The target is ribosomal-protein-alanine N-acetyltransferase from a Thermoprotei archaeon.

Target sequence: MLSPLMLCSTVFKKVILFKYIAPSRYLVEPIVRTVHERDIDDIYEIEVKCFPRDAYPKGLLSYYLMLSKDTSFVIEVDSKVVGYIIILIRWRKLGHVLSLAVDPQYRGKGYGRFLLREAIKRVSREHGVEVFRLEVRASNIPAIKLYKSLGFQYGLLRPGYYQDGEACYVMFLRKYI

Starting minibinder: QDAKMSENDKKAMKLIQEFLKNPSLSKEELRKRLSEIAKDMPPQRAEAYRILLDYLIKNPKFREEFARLMQ

Here is the predicted structure of the unmutated complex.
């Protein structure tokens, strides 16, 4: 699984900088909605920007989105897709978070955390998912902290998981509600 | 390091596209060719392509939609 490191790190680190750089965060309220086929190009553009080493090829990304239309979401600001999350349901009501990203130009506004929390809430309630799973680069401390703040716990370490040989942590969120 | 797509990802997607263009290709041969490409991939990525190919083989309606999207 690809790491949302840059997104999560930016969100948490921007609390102090928010006071000095971006005084108004709510000119337009964000909208979280399920994905549509029309979103694929926008989502792929964000995926490549956010995960230059680990991006899914467009074909795999499209495949996952087609399988998960009801459990994957975009976040829109001013009618623009600025982030997405892909969650695939697996046979024992496991919600597998395959990717989570926010366009770098829209970082520092809490959109990644908001999107993840909203997605977990909706998928858990609407599809009876009891456990969520993700993989994160072992070096991605800010992302790991974000996931822990939402209730994810370490599960196991997988050596050689990423293309450059870095390990991942597999993390789980159980009994969300 | 290629930021967008590894050479093995390109080979795997090319194999998928060959199947989309000619669904009568031998499924056994497609699986064998994918296994050779996947030997040099991270295990999760290799599994993702195997599952994709198997799903396209088993689901003609989904295969048609996927082919349209990949044009």
């Amino acid at each position: 699984m690809l790491s949302p490191l840059m997104l999560c790190s930016t969100v948490f680190k921007k609390v102090i900088l928010f006071k000095y750089i971006a005084p108004s965060r709510y000119l337009v309220e964000p909208i979280v909605r399920t994905v549509h086929e029309r979103d694929i190009d926008d989502i792929y553009e964000i995926e490549v920007k956010c995960f230059p080493r680990d991006a899914y090829p467009k074909g795999l990304l499209s495949y996952y989105l087609m399988l998960s239309k009801d459990t994957s979401f975009v976040i829109e600001v001013d009618s623009k897709v600025v982030g997405y999350i892909i969650i695939l349901i697996r046979w024992r009501k496991l919600g597998h978070v395959l990717s989570l990203a926010v366009d770098p130009q829209y970082r520092g506004k809490g959109y990644g955390r908001f999107l993840l929390r909203e997605a977990i809430k909706r998928v858990s309630r609407e599809h009876g998912v009891e456990v969520f799973r993700l993989e994160v680069r072992a070096s991605n401390i800010p992302a790991i902290k974000l996931y822990k703040s939402l209730g994810f716990q370490y599960g196991l370490l997988r050596p050689g998981y990423y293309q450059d040989g870095e390990a991942c942590y597999v993390m789980f969120l159980r009994k969300y509600i | 390091q290629d930021a967008k797509m590894s050479e093995n990802d390109k080979k795997a997607m090319k194999l998928i596209q060959e199947f989309l263009k000619n669904p009568s290709l031998s499924k056994e041969e497609l699986r064998k060719r994918l296994s050779e490409i996947a030997k040099d991939m991270p295990p999760q990525r290799a599994e993702a392509y195997r599952i994709l190919l198997d799903y396209l083989i088993k689901n003609p309606k989904f295969r048609e939609e996927f082919a349209r999207l990949m044009q």

All structures and effects described here come from computational prediction, and none has been measured.

## Trial 1: Four scattered positions

Q1K+Q44L+E65M+R68H is predicted to weaken binding relative to the starting design, which remains the reference. Of the four original binder residues, only Gln44 has a substantial contact, resting against the target's Tyr161 and hydrogen bonding to it. Leucine's side chain cannot make that bond, but the variant cannot be placed reliably on the target, so no single mutation can be blamed.

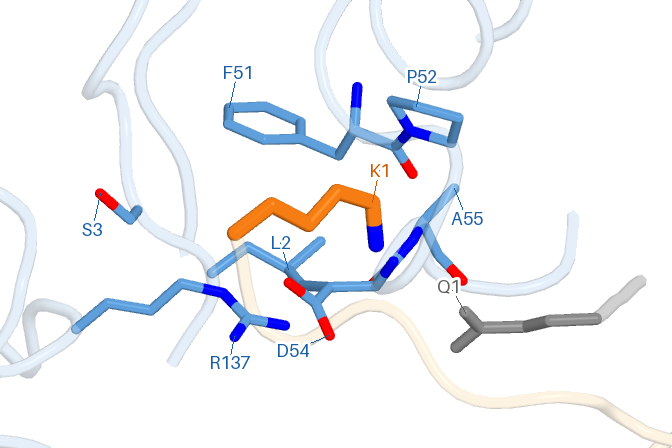
Q1K, overlaid on the earlier pose near target Pro52, Asp54 and Ala55, with the old side chain gray, the new one orange and target residues blue. The close-ups each come from a single predicted structure, whose polar contacts are dashed; only those that persist from model to model count as bonds in the text.

## Trial 2: Position 52

L52F is expected to enhance affinity greatly and becomes the reference. In the binder's third helix, Leu52 lies against the target's Leu60 and Tyr63. Phenylalanine keeps both contacts and reaches Gly59 as well. A glycine leaves the surface of a helix exposed, and the broad ring probably covers this nonpolar patch more fully. Nearby, binder Ala48 loses contact with Leu60.

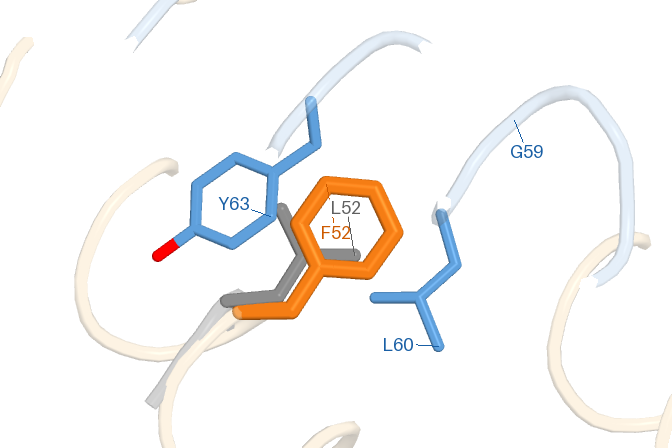
L52F with target Gly59, Leu60 and Tyr63.

## Trial 3: Position 42

P42T is computed to be strongly favorable and is carried forward. Proline and threonine both touch the target's Gln163 from the loop before the binder's third helix, so the local contacts do not explain the gain. Releasing proline's backbone constraint may let the loop settle better.

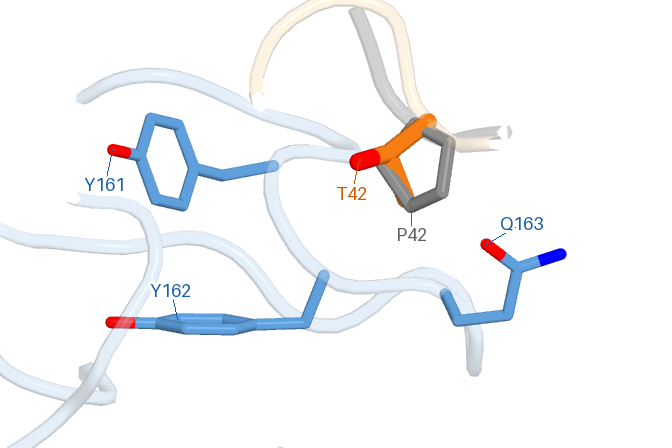
P42T with target Tyr161, Tyr162 and Gln163.

## Trial 4: Position 44

Q44L, now on its own, is predicted to weaken binding sharply and is dropped. In the current reference, binder Gln44 leans on the target's Tyr161 without its earlier hydrogen bond, and leucine touches the same ring. The contacts offer no clear cause, but a greasier side chain is evidently no automatic gain beside this aromatic residue.

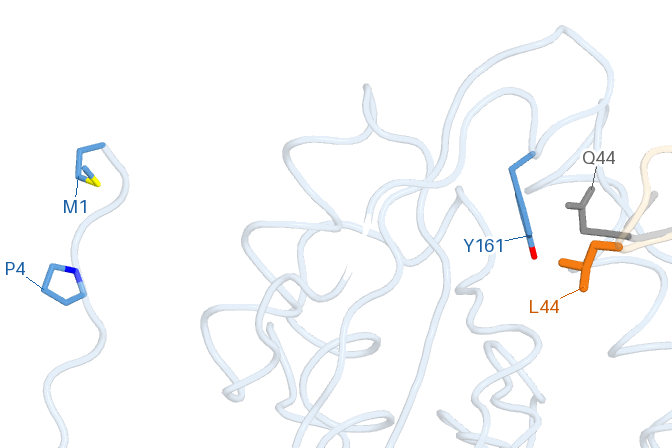
Q44L with target Tyr161, Met1 and Pro4.

## Trial 5: Position 47

E47V leaves predicted affinity essentially unchanged, and the reference stands. Neither side chain makes lasting contact with the target from this spot in the binder's third helix, which probably explains why removing the charge matters so little.

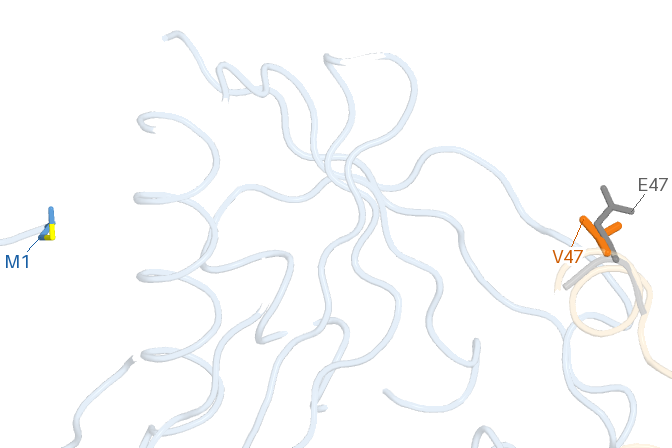
E47V with target Met1.

## Trial 6: Positions 2, 4, 44 and 66

The D2E+K4H+Q44P+F66Y variant is expected to be a stronger binder and becomes the reference. In the binder's fourth helix, Tyr66 keeps phenylalanine's contacts with target Gly59, Ser62, Tyr63 and Met66, while its hydroxyl adds a hydrogen bond to the Gly59 backbone. Binder His4 settles against target Val48, whereas Lys4 only grazed target Pro52.

Binder Pro44 preserves the contact with Tyr161, Glu2 has no stable partner, and Phe52 slips off Gly59. The new hydrogen bond is a plausible contributor, but the four mutations share the credit.

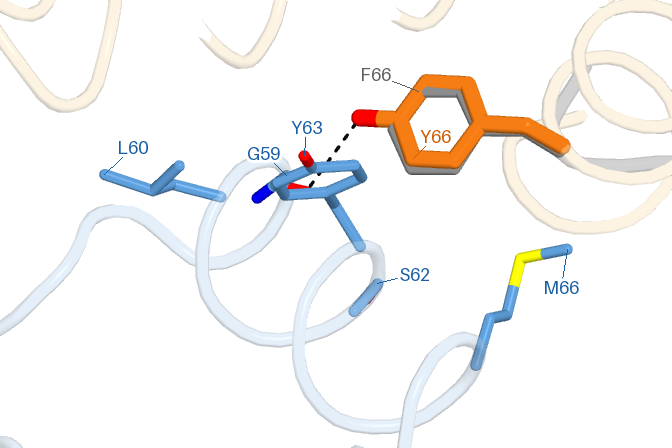
F66Y with target Gly59, Ser62, Tyr63 and Met66.

## Trial 7: Position 70

M70Q is computed to be highly unfavorable and is not kept. Near the binder's C-terminus, Met70 lies over the target's Gly59, while glutamine only brushes Gly59 and Ser62. Binder Leu69 also loses target Ile40. The side chains are similar in length, so this surface seems to prefer nonpolar cover to an amide with no hydrogen-bond partner.

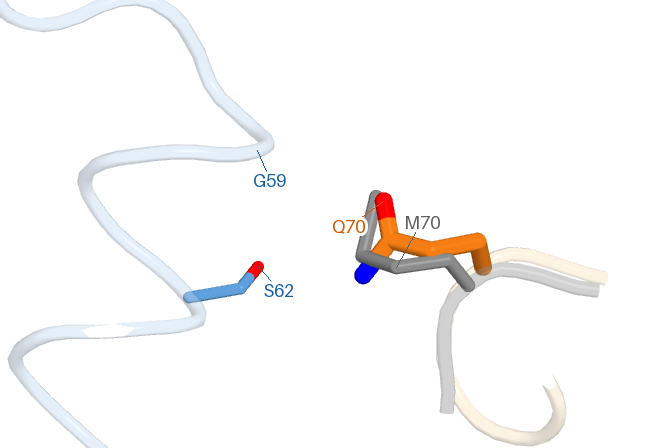
M70Q with target Gly59 and Ser62.

## Trial 8: Positions 9 and 55

With D9E+Y55T, predicted binding stays about level, so neither mutation is kept. In the binder's first helix, Glu9 touches target Pro57 as aspartate did. Binder Tyr55 spans target Tyr63 and Leu67; the shorter threonine gives up Leu67 but hydrogen bonds to Tyr63. Elsewhere, binder Glu2 gains hydrogen bonds to target Tyr44 and the Lys58 backbone, while some packing at Pro57 and Gly59 is lost. These gains and losses may cancel.

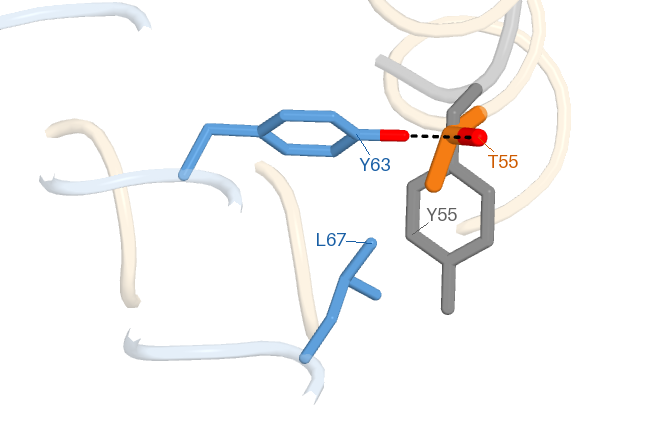
Y55T with target Tyr63 and Leu67.

## Trial 9: Positions 45 and 68

R45S+R68F is expected to reduce affinity substantially and is discarded. Binder Arg45 hydrogen bonds to the backbone of target Asp54, a reach that serine is probably too short to match. Binder Arg68 has no persistent contact, making the loss of Arg45 the likelier cause. However, the mutations come together, and the variant's placement is too uncertain to read new contacts.

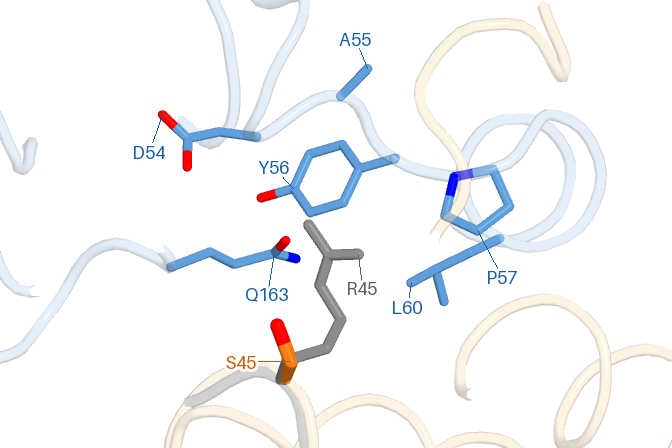
R45S, overlaid on the earlier pose near target Asp54, Ala55 and Tyr56.

## Trial 10: Position 48

A48L is predicted to weaken binding, and alanine stays. In the binder's third helix, Ala48 just skims the target's Tyr64, while leucine presses against both Tyr56 and Tyr64. The added contact does not pay off, perhaps because the larger side chain crowds a space that suits a methyl group.

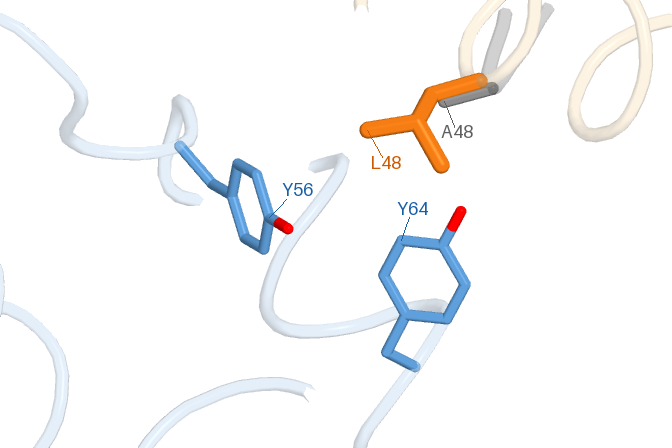
A48L with target Tyr56 and Tyr64.

## Trial 11: Positions 1 and 9

Q1M+D9V gives what is expected to be a much weaker binder and is set aside. Binder Gln1 lies against target Tyr44 and hydrogen bonds to it through the backbone, whereas Met1 makes only glancing contact with target Pro52 and Arg53. Binder Val9 still meets Pro57, but the binder shifts, breaking its contacts from His4 to Val48 and from Leu69 to Ile40. Either mutation could drive this rearrangement.

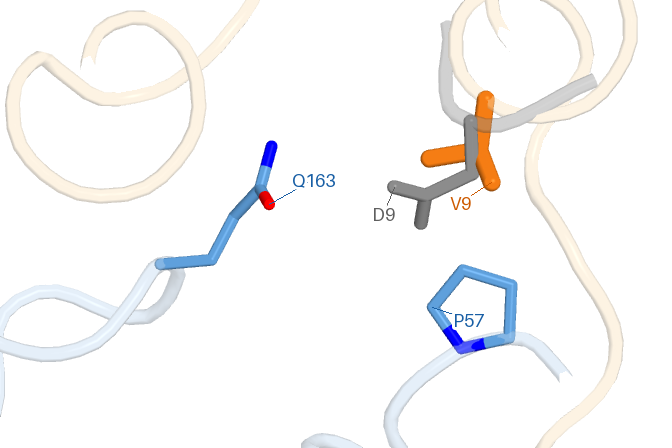
D9V with target Pro57 and Gln163.

## Trial 12: Positions 65 and 68

E65D+R68W is computed to be very unfavorable, leaving the reference in place. Binder Glu65 touches target Met66, though it sits near the like-charged target Glu37. Aspartate withdraws from both, and binder Trp68 reaches Met66 instead. The binder moves, gaining some contacts but losing the hydrogen bond from its Arg45 and the packing of its Tyr55 against Tyr63. Those losses may outweigh whatever the tryptophan offers.

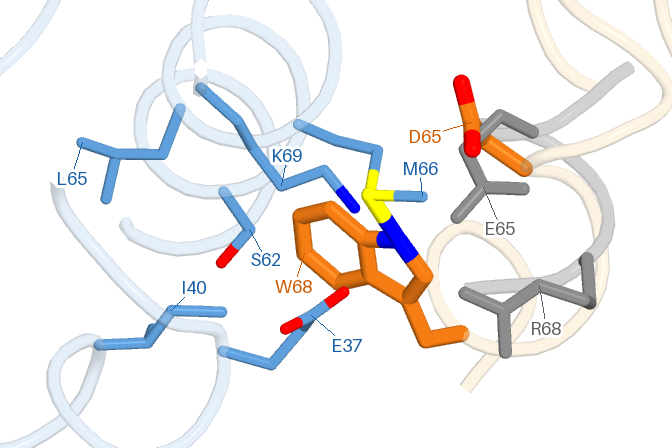
E65D+R68W, with the old binder overlaid on the new pose near target Glu37, Ile40 and Met66.

## Trial 13: Positions 14 and 51

K14A+I51E is predicted to strengthen binding and becomes the reference. In the binder's third helix, Ile51 hardly reaches target Tyr63, whereas glutamate forms a salt bridge with Arg90 on a target strand. Binder position 14 stays clear of the target with either side chain. Binder Glu2 also gains the hydrogen bonds seen in trial 8, where there was no net benefit. The charge pair is therefore the likeliest explanation, though I51E is not tested alone.

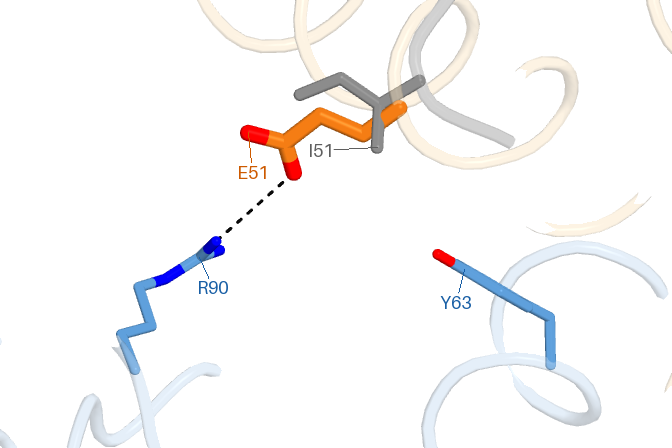
I51E with target Tyr63 and Arg90.

## Trial 14: Positions 44 and 69

P44M+L69Y is expected to reduce affinity and is not adopted. Binder Met44 retains target Tyr161 and adds Glu135. Binder Tyr69 keeps leucine's contacts with target Glu37, Ile40 and Met66, adding Ser62 and a hydrogen bond to the Glu37 backbone. Against these gains, binder Thr42 loses Gln163. The contacts do not settle the cause, although this and trial 4 both put a long nonpolar side chain at position 44.

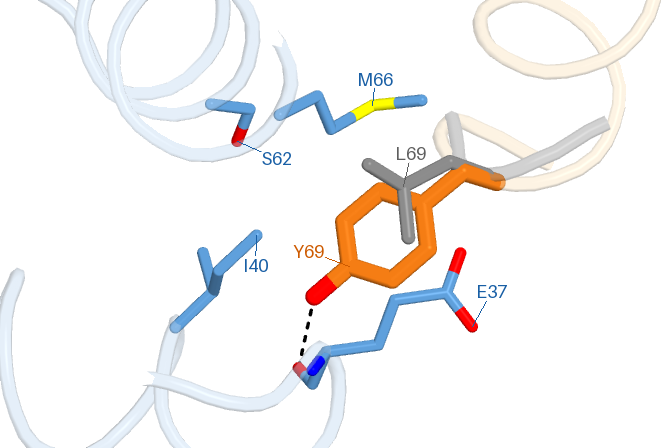
L69Y with target Glu37, Ile40, Ser62 and Met66.

## Trial 15: Position 55

Y55F has no appreciable effect on predicted binding, so the binder keeps tyrosine. Both rings lie against the target's Tyr63 and Leu67, suggesting that the hydroxyl contributes little here.

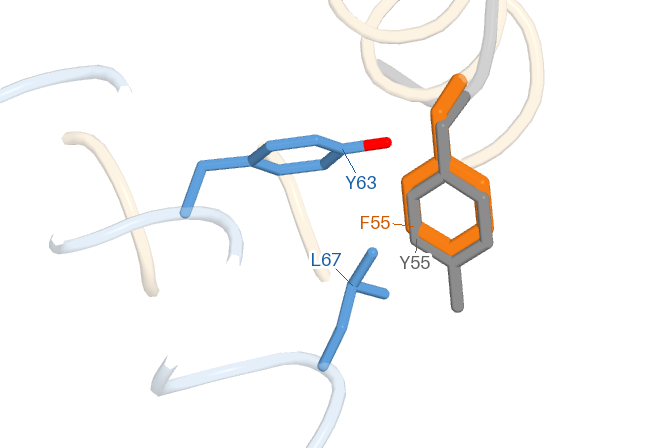
Y55F with target Tyr63 and Leu67.

## What the target wants from a binder

The best design overall comes from trial 13 and carries D2E+K4H+K14A+P42T+Q44P+I51E+L52F+F66Y. It is expected to be a far stronger binder than the starting design, and its interface is modelled with confidence.

Final sequence: QEAHMSENDKKAMALIQEFLKNPSLSKEELRKRLSEIAKDMTPPRAEAYREFLDYLIKNPKFREEYARLMQ

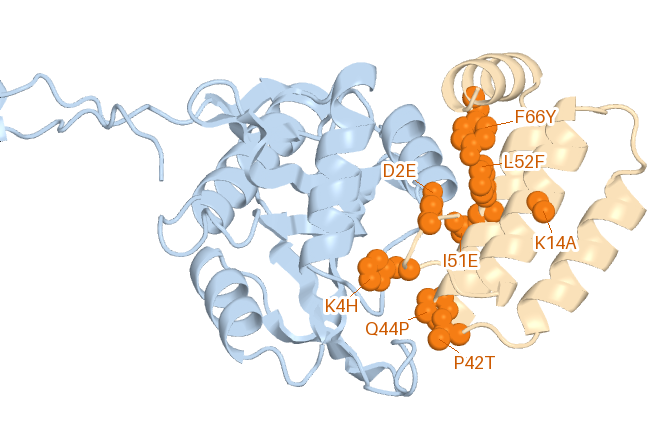
The final complex, with the target pale blue, the binder pale orange and the mutated side chains as orange spheres.

The predictions favor aromatic and nonpolar cover over the target's helical surface from Gly59 to Leu67. Binder Phe52 and Met70 have the clearest support from single mutations. They work alongside Tyr49, Phe62, Leu69 and Tyr66, which also hydrogen bonds to the target backbone. Binder position 55 accepts either tyrosine or phenylalanine, and even threonine when paired with D9E.

Around this core, the predictions favor threonine over proline at binder position 42. Evidence from combined mutations also supports a long hydrogen-bond donor at 45 for the target's Asp54 backbone, an acid at 51 facing Arg90, proline at 44 against Tyr161, and histidine at 4 against Val48.

They disfavor leucine at binder positions 44 and 48 and a polar amide at 70. Bulky aromatics at 68 or 69 appear only in combinations predicted to bind more weakly, so extra bulk there calls for caution even when it adds contacts.